The target is the growth inhibitor PemK from Arcobacteraceae.

Target sequence: MNILQYNIYTFNSENSEEMIYAVVLSPNEMNEVLKTVIVAPLCNQCDITPTTFLIDDITRVRLDQITTIEKINVDNYIAKINDSQIQKIKNTLDEMLIK

Starting minibinder: MSLEEYLKKKVPSLESLKEYRKNSEKNSAIRAGQIANVLAQKIGKEEKKKILKENLSEDLYERLISFGDVSEEELKEAHFVIIDYFIENPEKLN

Here is the predicted structure of the unmutated complex.
């Protein structure tokens, strides 16, 4: 099973029948060896904040809601994000967590 | 409202799919994947795999079902196979 950084997947939720849409943030070196990946969930009607922003015309990523999900829960390949979207995520994480 | 619930409300009239497909070059890959995923739930995983296998190269199909690396264009192609299936079989939208 080969879950890749900066791809968007759906994941099954253990506590809900709803799927979680999320972008993978953990590096591929971790994704290859661990049972889990680190992700940020997506939403479309959550408030825009410095850590929650649009990555397309309706979809928002919630970087303040980073969580860990087991790889076995992956359901579907949704998308790859582009370099501009990746850079915005990186800049935000740097400001949130490193500074 | 969850993103899944939102997407289900915004997708799947035949007219909206045709309009989306007409403008697909301008739409994000994320949007294509979200629409295709909501539609695929109407037919289930096995029928989705059958449709993909019949309409994609064997190499691309195998990489998709094993979560292998694919290009943005390849993933979009797969999503459009699903979207086009529902445009061609609109009774399945119900």
């Amino acid at each position: 099973m080969n879950i890749l950084q900066y791809n968007i997947y759906t994941f099954n939720s253990e506590n809900s029948e709803e799927m979680i849409y999320a972008v993978v943030l953990s590096p591929n070196e971790m994704n290859e060896v661990l049972k889990t990946v680190i992700v940020a969930p997506l939403c479309n009607q959550c408030d825009i904040t410095p850590t929650t922003f649009l990555i397309d015309d309706i979809t928002r990523v919630r970087l303040d809601q980073i969580t860990t999900i087991e790889k076995i829960n992956v359901d579907n390949y949704i998308a790859k994000i582009n370099d501009s979207q990746i850079q915005k995520i990186k800049n935000t994480l740097d400001e949130m967590l490193i500074k | 409202m969850s993103l899944e619930e939102y997407l289900k409300k915004k997708v799947p009239s035949l007219e909206s799919l045709k309009e989306y497909r007409k403008n697909s070059e301008k739409n994000s890959a994320i949007r294509a994947g979200q629409i295709a995923n909501v539609l695929a739930q109407k037919i289930g995983k096995e029928e989705k795999k059958k449709i993909l296998k019949e309409n994609l190269s064997e190499d691309l199909y195998e990489r998709l079902i094993s979560f292998g690396d694919v290009s943005e264009e390849e993933l979009k192609e797969a999503h459009f196979v699903i979207i086009d299936y529902f445009i061609e079989n609109p009774e399945k939208l119900n």

Nothing here is measured at the bench: both the structures and the effects of the mutations are computed predictions.

Mutant 1 carries binder mutations E4S and V70L, and is predicted to improve binding. In helix 1, S4 keeps the glutamate's packing and backbone hydrogen bond with target M19 and also meets target Y21. Loop residue L70 rests against target Y77 as the valine did, but the backbone hydrogen bond to target K80 is lost, and binder N37 leaves target I78. The longer leucine may cover the tyrosine ring better, though neither mutation can be credited alone. Both enter the working design.

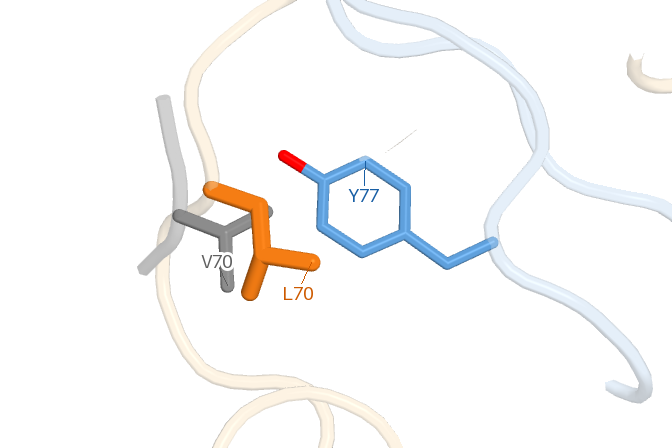
V70L beside target Y77, with the old side chain in gray, the new one in orange and the target in blue. Here and below, any dashes link polar atoms that lie close in one sampled model; the text follows the consensus of the predictions, so the two can differ.

Mutant 2, L75Q, is expected to reduce affinity. From helix 6, the leucine lies across target strand residues Y77, I78 and A79. Glutamine keeps only A79 of these and shifts toward target K80, hydrogen bonding to its backbone. Binder F67 and D69 also lose some packing. A new polar contact seems a poor trade for hydrophobic coverage of this strand, and L75 stays.

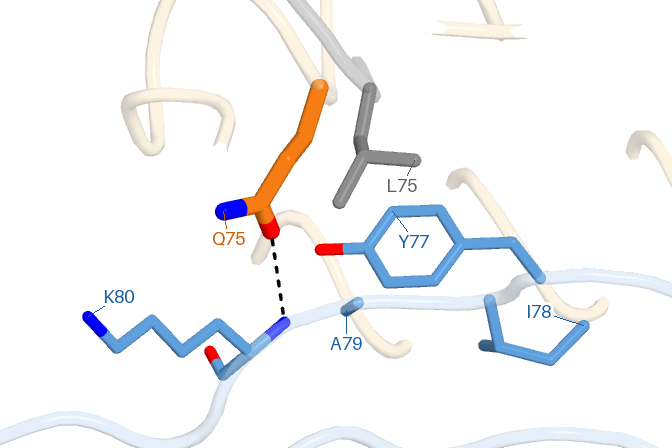
L75Q with target Y77, I78, A79 and K80.

Mutant 3 pairs L3F with G68L and is predicted to impair binding severely. In the working design, L3 in helix 1 sits against target N44, while loop residue G68 just grazes target Y77. The mutant cannot be placed reliably on the target, so its contacts are unknown. Replacing glycine could crowd or strain the loop, but the larger ring at position 3 may also be responsible. Neither is kept.

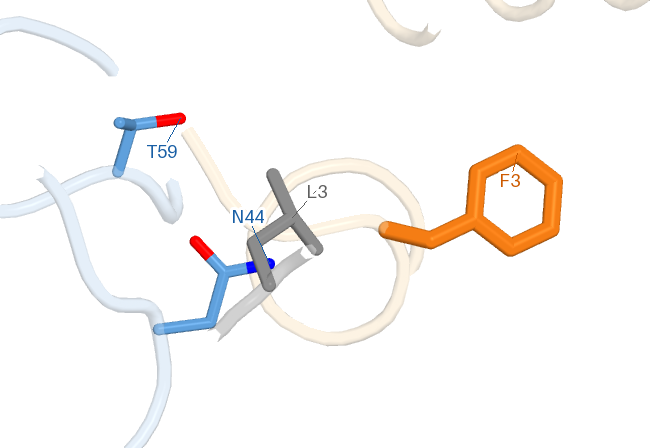
L3F near target N44 and T59, with the mutant laid onto the earlier design's pose.

Mutant 4, F67S, is expected to hurt. The phenylalanine reaches from a binder loop into a patch formed by target Y9, V74, D75, N76 and Y77. Serine retains Y9 but otherwise contacts target M1 and N2, with a hydrogen bond to the N2 backbone. Binder D69 also comes away from target L4. A small hydroxyl side chain probably cannot replace the broad face of the ring, and F67 remains.

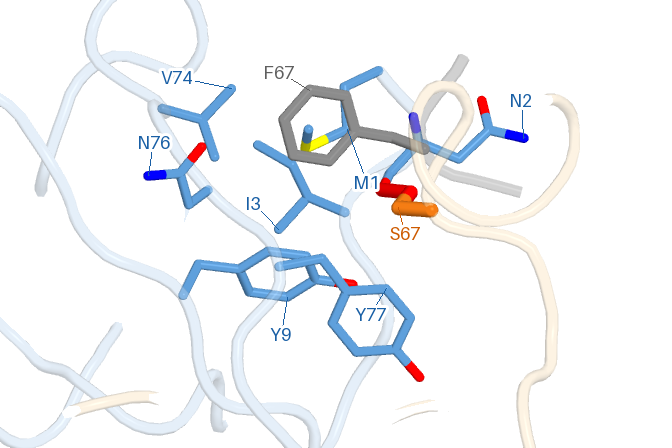
F67S among target M1, N2, I3, Y9, V74, N76 and Y77.

With L3Y and L75I, mutant 5 is predicted to diminish binding. Binder position 3 moves from target N44 to C43. Isoleucine at 75 still touches target Y77 and A79 but misses I78, as glutamine did. That shared loss suggests that leucine's shape matters as well as its hydrophobicity, although L3Y confounds the comparison. The working design is unchanged.

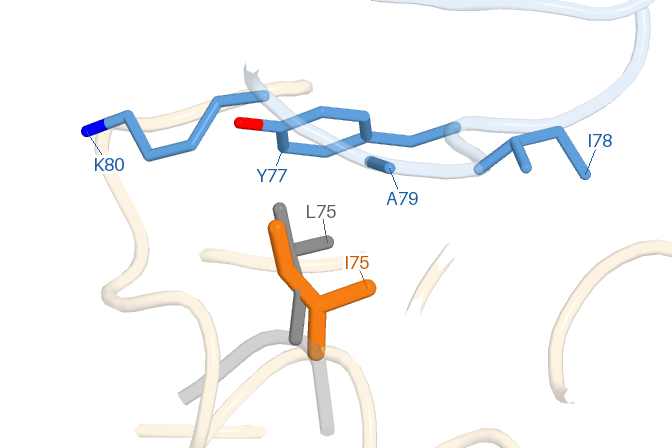
L75I alongside target Y77, I78, A79 and K80.

Mutant 6, G33Q, is expected to reduce affinity sharply. G33 lies in helix 3, in glancing contact with target Y21 and I78. With glutamine there, no dependable arrangement of the complex emerges. The likely reason is that the helix passes too close to the target's strands to leave room for a long side chain. Glycine is retained.

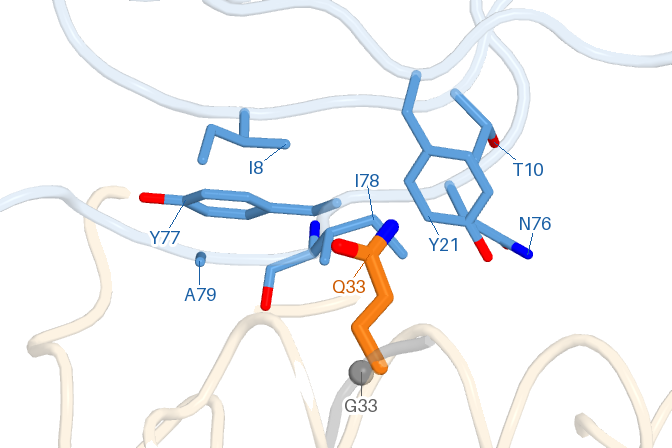
G33Q superimposed on the earlier design's pose, with nearby target residues including I8, T10, Y21 and I78.

Mutant 7 combines E5H and R31Y, and predicted binding is about the same. H5 removes a negative charge close to target E18, but gives up packing there and only brushes target R62. In helix 3, Y31 leans on target I58 as the arginine did. Binder L7 gains contact with target L42, C43 and N44. These changes bring no net advantage, and the pair is not carried forward.

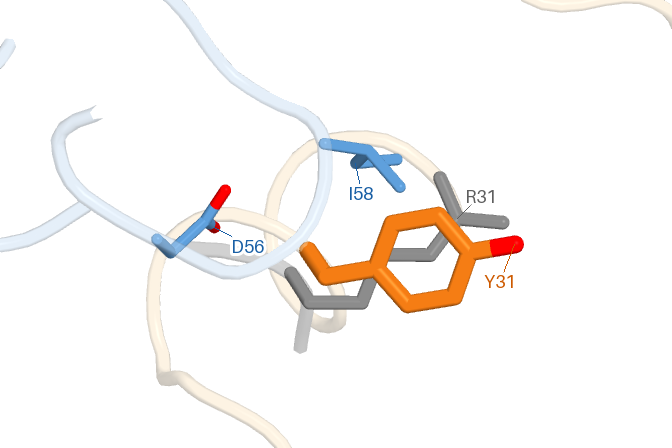
R31Y next to target D56 and I58.

In mutant 8, L70Y is expected to hurt badly. Leucine packs against target Y77, whereas the tyrosine mutant has no trustworthy placement on the target. Two aromatic rings can stack well, but this loop position may not accommodate a rigid ring tipped with a hydroxyl. There are no new contacts to check that idea against. L70 stays.

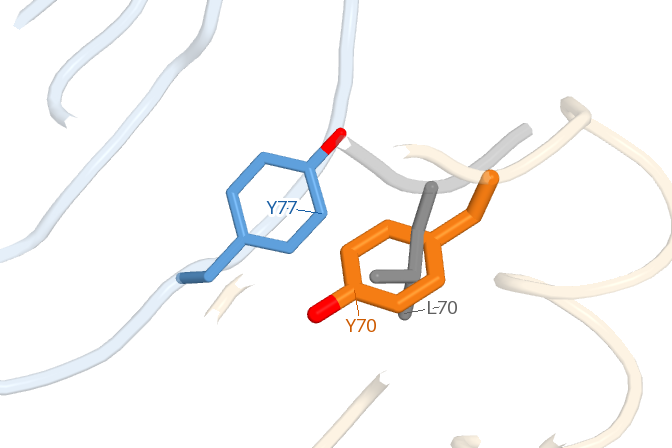
L70Y with target Y77.

Mutant 9, A29V with N37F, is predicted to diminish binding greatly. Both positions are in helix 3, and V29 keeps the alanine's contact with target A79. F37 packs against target T10, M19, Y21 and N76, but cannot make the asparagine's hydrogen bonds to Y21 and N76. Covering those polar groups without offering a partner is plausibly costly, though the added bulk at 29 may contribute. Both mutations are dropped.

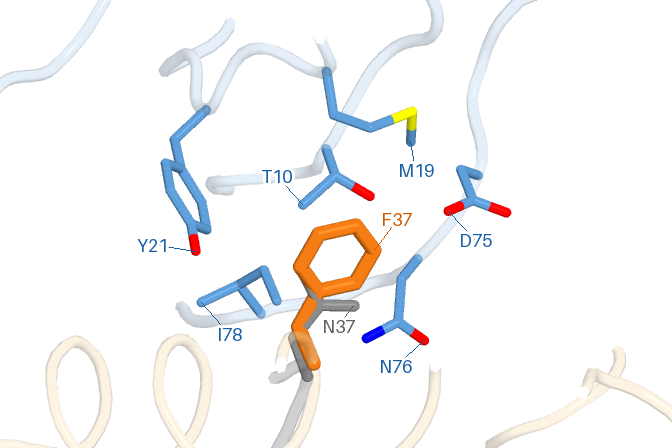
N37F among target T10, M19, Y21, D75, N76 and I78.

Mutant 10, E77K, is expected to leave affinity essentially unchanged. This binder position in helix 6 has no persistent contact with the target as either glutamate or lysine, which probably explains why even a charge reversal matters so little. The working design keeps E77.

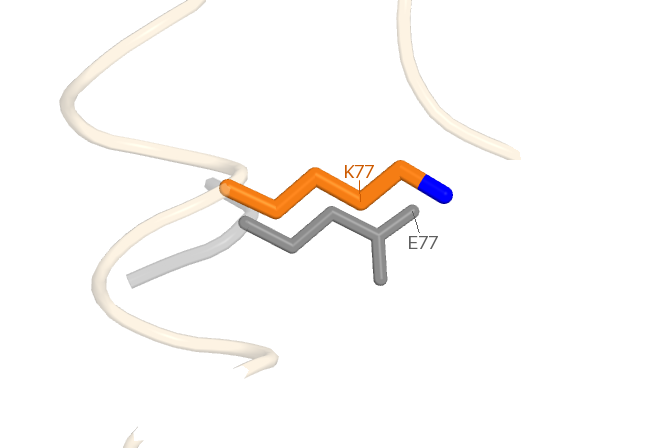
E77K on the binder, with no target residue close enough to draw.

Mutant 11, L70F, is predicted to impair binding. Phenylalanine still meets target Y77, and binder N37 regains contact with target I78, so the contacts alone do not explain the decline. Together with L70Y, the result suggests that a flat ring fits here less well than leucine, with a smaller penalty when the hydroxyl is absent. Leucine is kept.

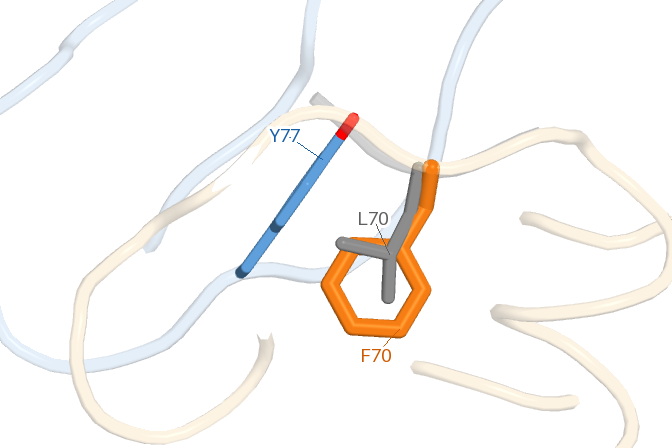
L70F against target Y77.

Mutant 12, K48Q, is expected to enhance affinity. The lysine in helix 4 hydrogen bonds to target N76, which the glutamine only skims in this model. Meanwhile, binder K45 gains hydrogen bonds to target N76 and the backbone of target D75, and binder N37 picks up target I78. Removing one of two neighboring positive charges may let the remaining lysine settle into a better position. K48Q joins the working design.

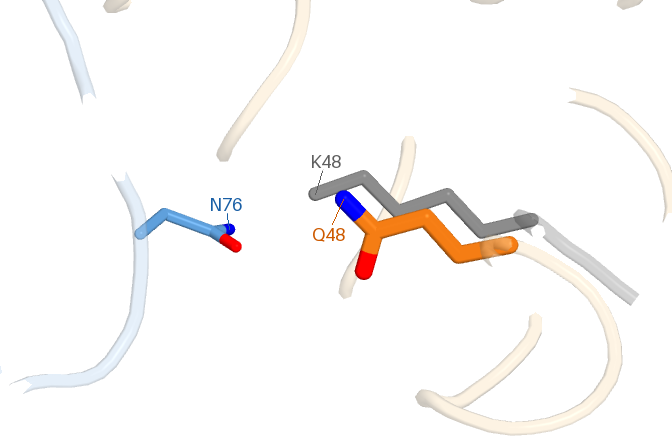
K48Q beside target N76.

In mutant 13, I30L is predicted to boost binding. This helix 3 residue stays against target I8, I55 and A79 while exchanging target D56 for T59. Around it, binder A29 gains contact with target A79, and binder R31 forms salt bridges to target D56 and D57. The hydrogen bond from binder S28 to target D56 goes, as does the contact of binder N37 with target I78. Moving the side-chain branch outward appears to seat this end of the helix better, both in the hydrophobic patch and beside the acidic loop. I30L is carried forward.

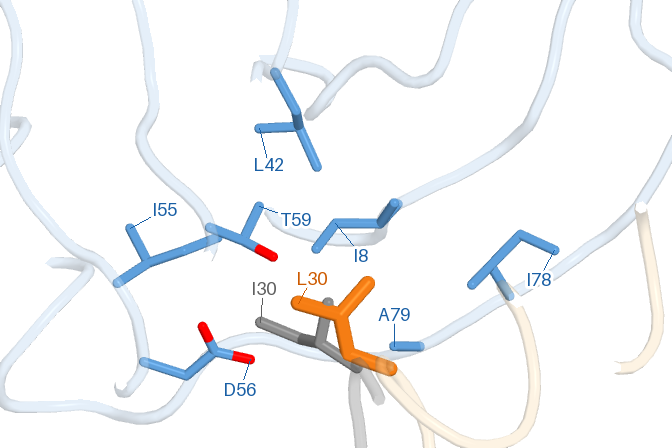
I30L surrounded by target I8, L42, I55, D56, T59, I78 and A79.

Mutant 14, L70I, is expected to reduce affinity by a wide margin. Isoleucine preserves both the packing with target Y77 and the backbone hydrogen bond to target K80 that L70 now makes. Elsewhere, binder A29 loses target A79, binder D69 loses target L4, and binder F67 gains target N2. Branching next to the backbone might shift the loop, but these modest changes do not account for so large an effect. L70 remains.

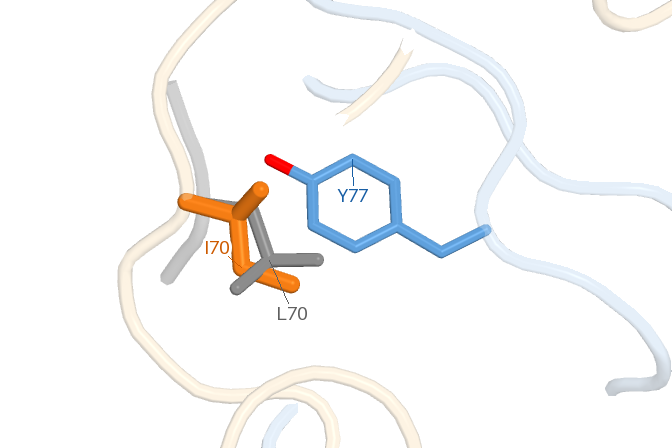
L70I next to target Y77.

Mutant 15, N37W, is predicted to diminish binding. Tryptophan spreads over target T10, M19 and Y21 at the expense of the hydrogen bonds to target Y21 and N76. Binder Q34 takes up a hydrogen bond to Y21, while binder A29 loses target A79. This single mutation supports the inference from N37F that the site prefers a small polar amide to more aromatic surface. The working design keeps N37.

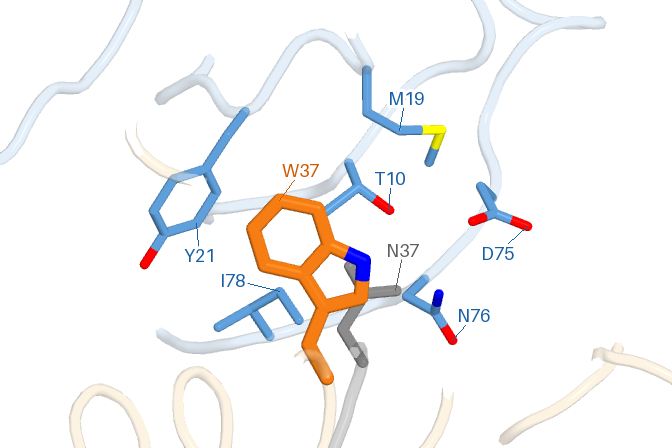
N37W with target T10, M19, Y21, D75, N76 and I78.

Mutant 16 carries M1S and Q41R, with no appreciable change in predicted binding. Binder residue 1 makes no lasting target contact in either form. In helix 3, Q41 lightly touches target M19, whereas arginine hydrogen bonds to the backbone of target E17. Such a bond may gain little once a flexible side chain has to be held still and shed water. Neither mutation is adopted.

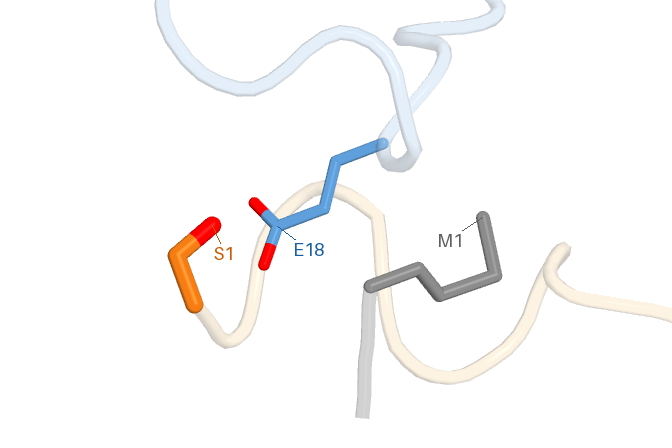
M1S near target E18, with the old binder laid onto the new pose.

Mutant 17, L30Y with L75R, is expected to hurt severely. In the working design, L30 fits against target I8, I55, T59 and A79, and L75 covers the target strand from Y77 to K80. The mutant's position on the target is too uncertain to assign contacts. Tyrosine may overfill the first site and arginine may bring an unwelcome charge to the second, but their effects cannot be separated. Both leucines stay.

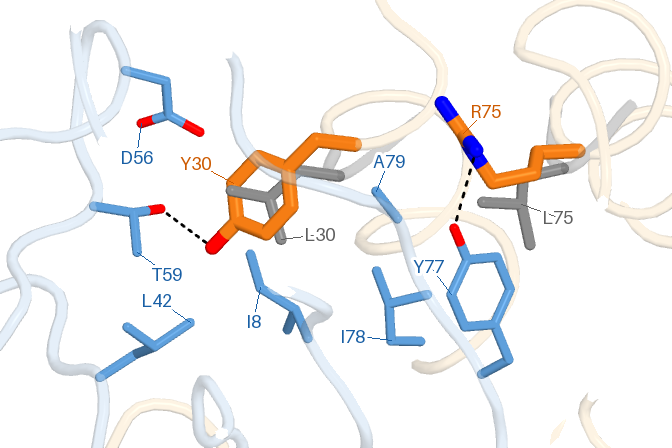
L30Y and L75R with target I8, L42, D56, T59, Y77, I78 and A79.

Mutant 18, N27Y, is predicted to be roughly neutral. Neither side chain at this loop position engages the target consistently. Binder R31 loses its salt bridge to target D56, which suggests that this particular pairing is dispensable. The mutation is left out.

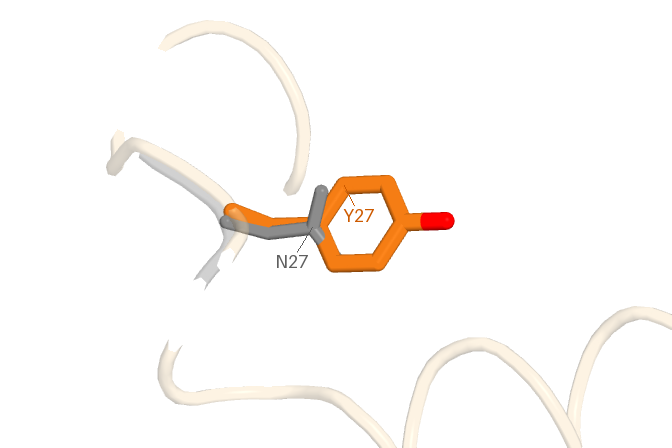
N27Y on the binder, with no target residue near enough to show.

The best design overall is mutant 13, which carries E4S, I30L, K48Q and V70L. It has a confidently modelled interface and is predicted to bind far better than the starting design.

Final sequence: MSLSEYLKKKVPSLESLKEYRKNSEKNSALRAGQIANVLAQKIGKEEQKKILKENLSEDLYERLISFGDLSEEELKEAHFVIIDYFIENPEKLN

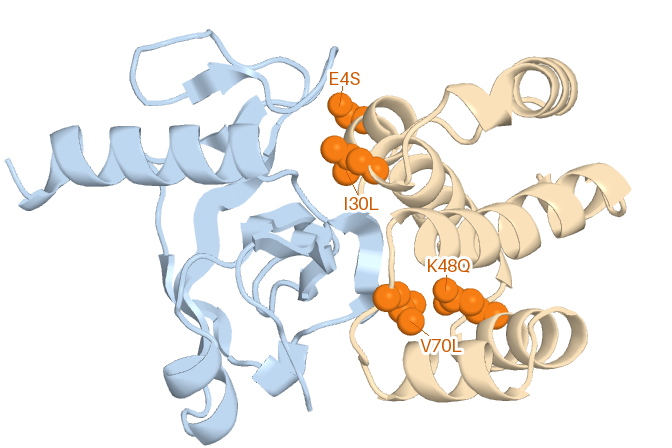
The whole final complex, with the target in pale blue, the binder in pale orange and the side chains that differ from the start as orange spheres.

The predictions favor a binder that covers the target's V74 to K80 strand and the adjoining patch at I8 and I55 with closely fitted hydrophobic side chains. On the binder, that means leucine at 30, phenylalanine at 67, and leucines at 70 and 75. Shape appears to count as much as hydrophobicity, since leucine is preferred over its isomer isoleucine at both 30 and 70.

Around that core, the models favor specific polar partners. Binder N37 hydrogen bonds to target Y21 and N76, and binder K45 engages target D75 and N76. Neutral glutamine is preferred to lysine at binder position 48, and in the final model it too hydrogen bonds to N76. Further support, not tested by single mutations, appears to come from binder R31 at target D56 and D57, binder Q34 at target T59, binder D69 at target K80, and binder H79 at target I78.

The predictions argue against aromatic rings at binder positions 37 and 70, polar replacements for F67 or L75, and a long side chain in place of G33. Bulk at binder positions 3, 30 and 68 is also suspect, though seen only in paired mutations. Changes at positions that do not engage the target, such as binder 27 and 77, are expected to offer little.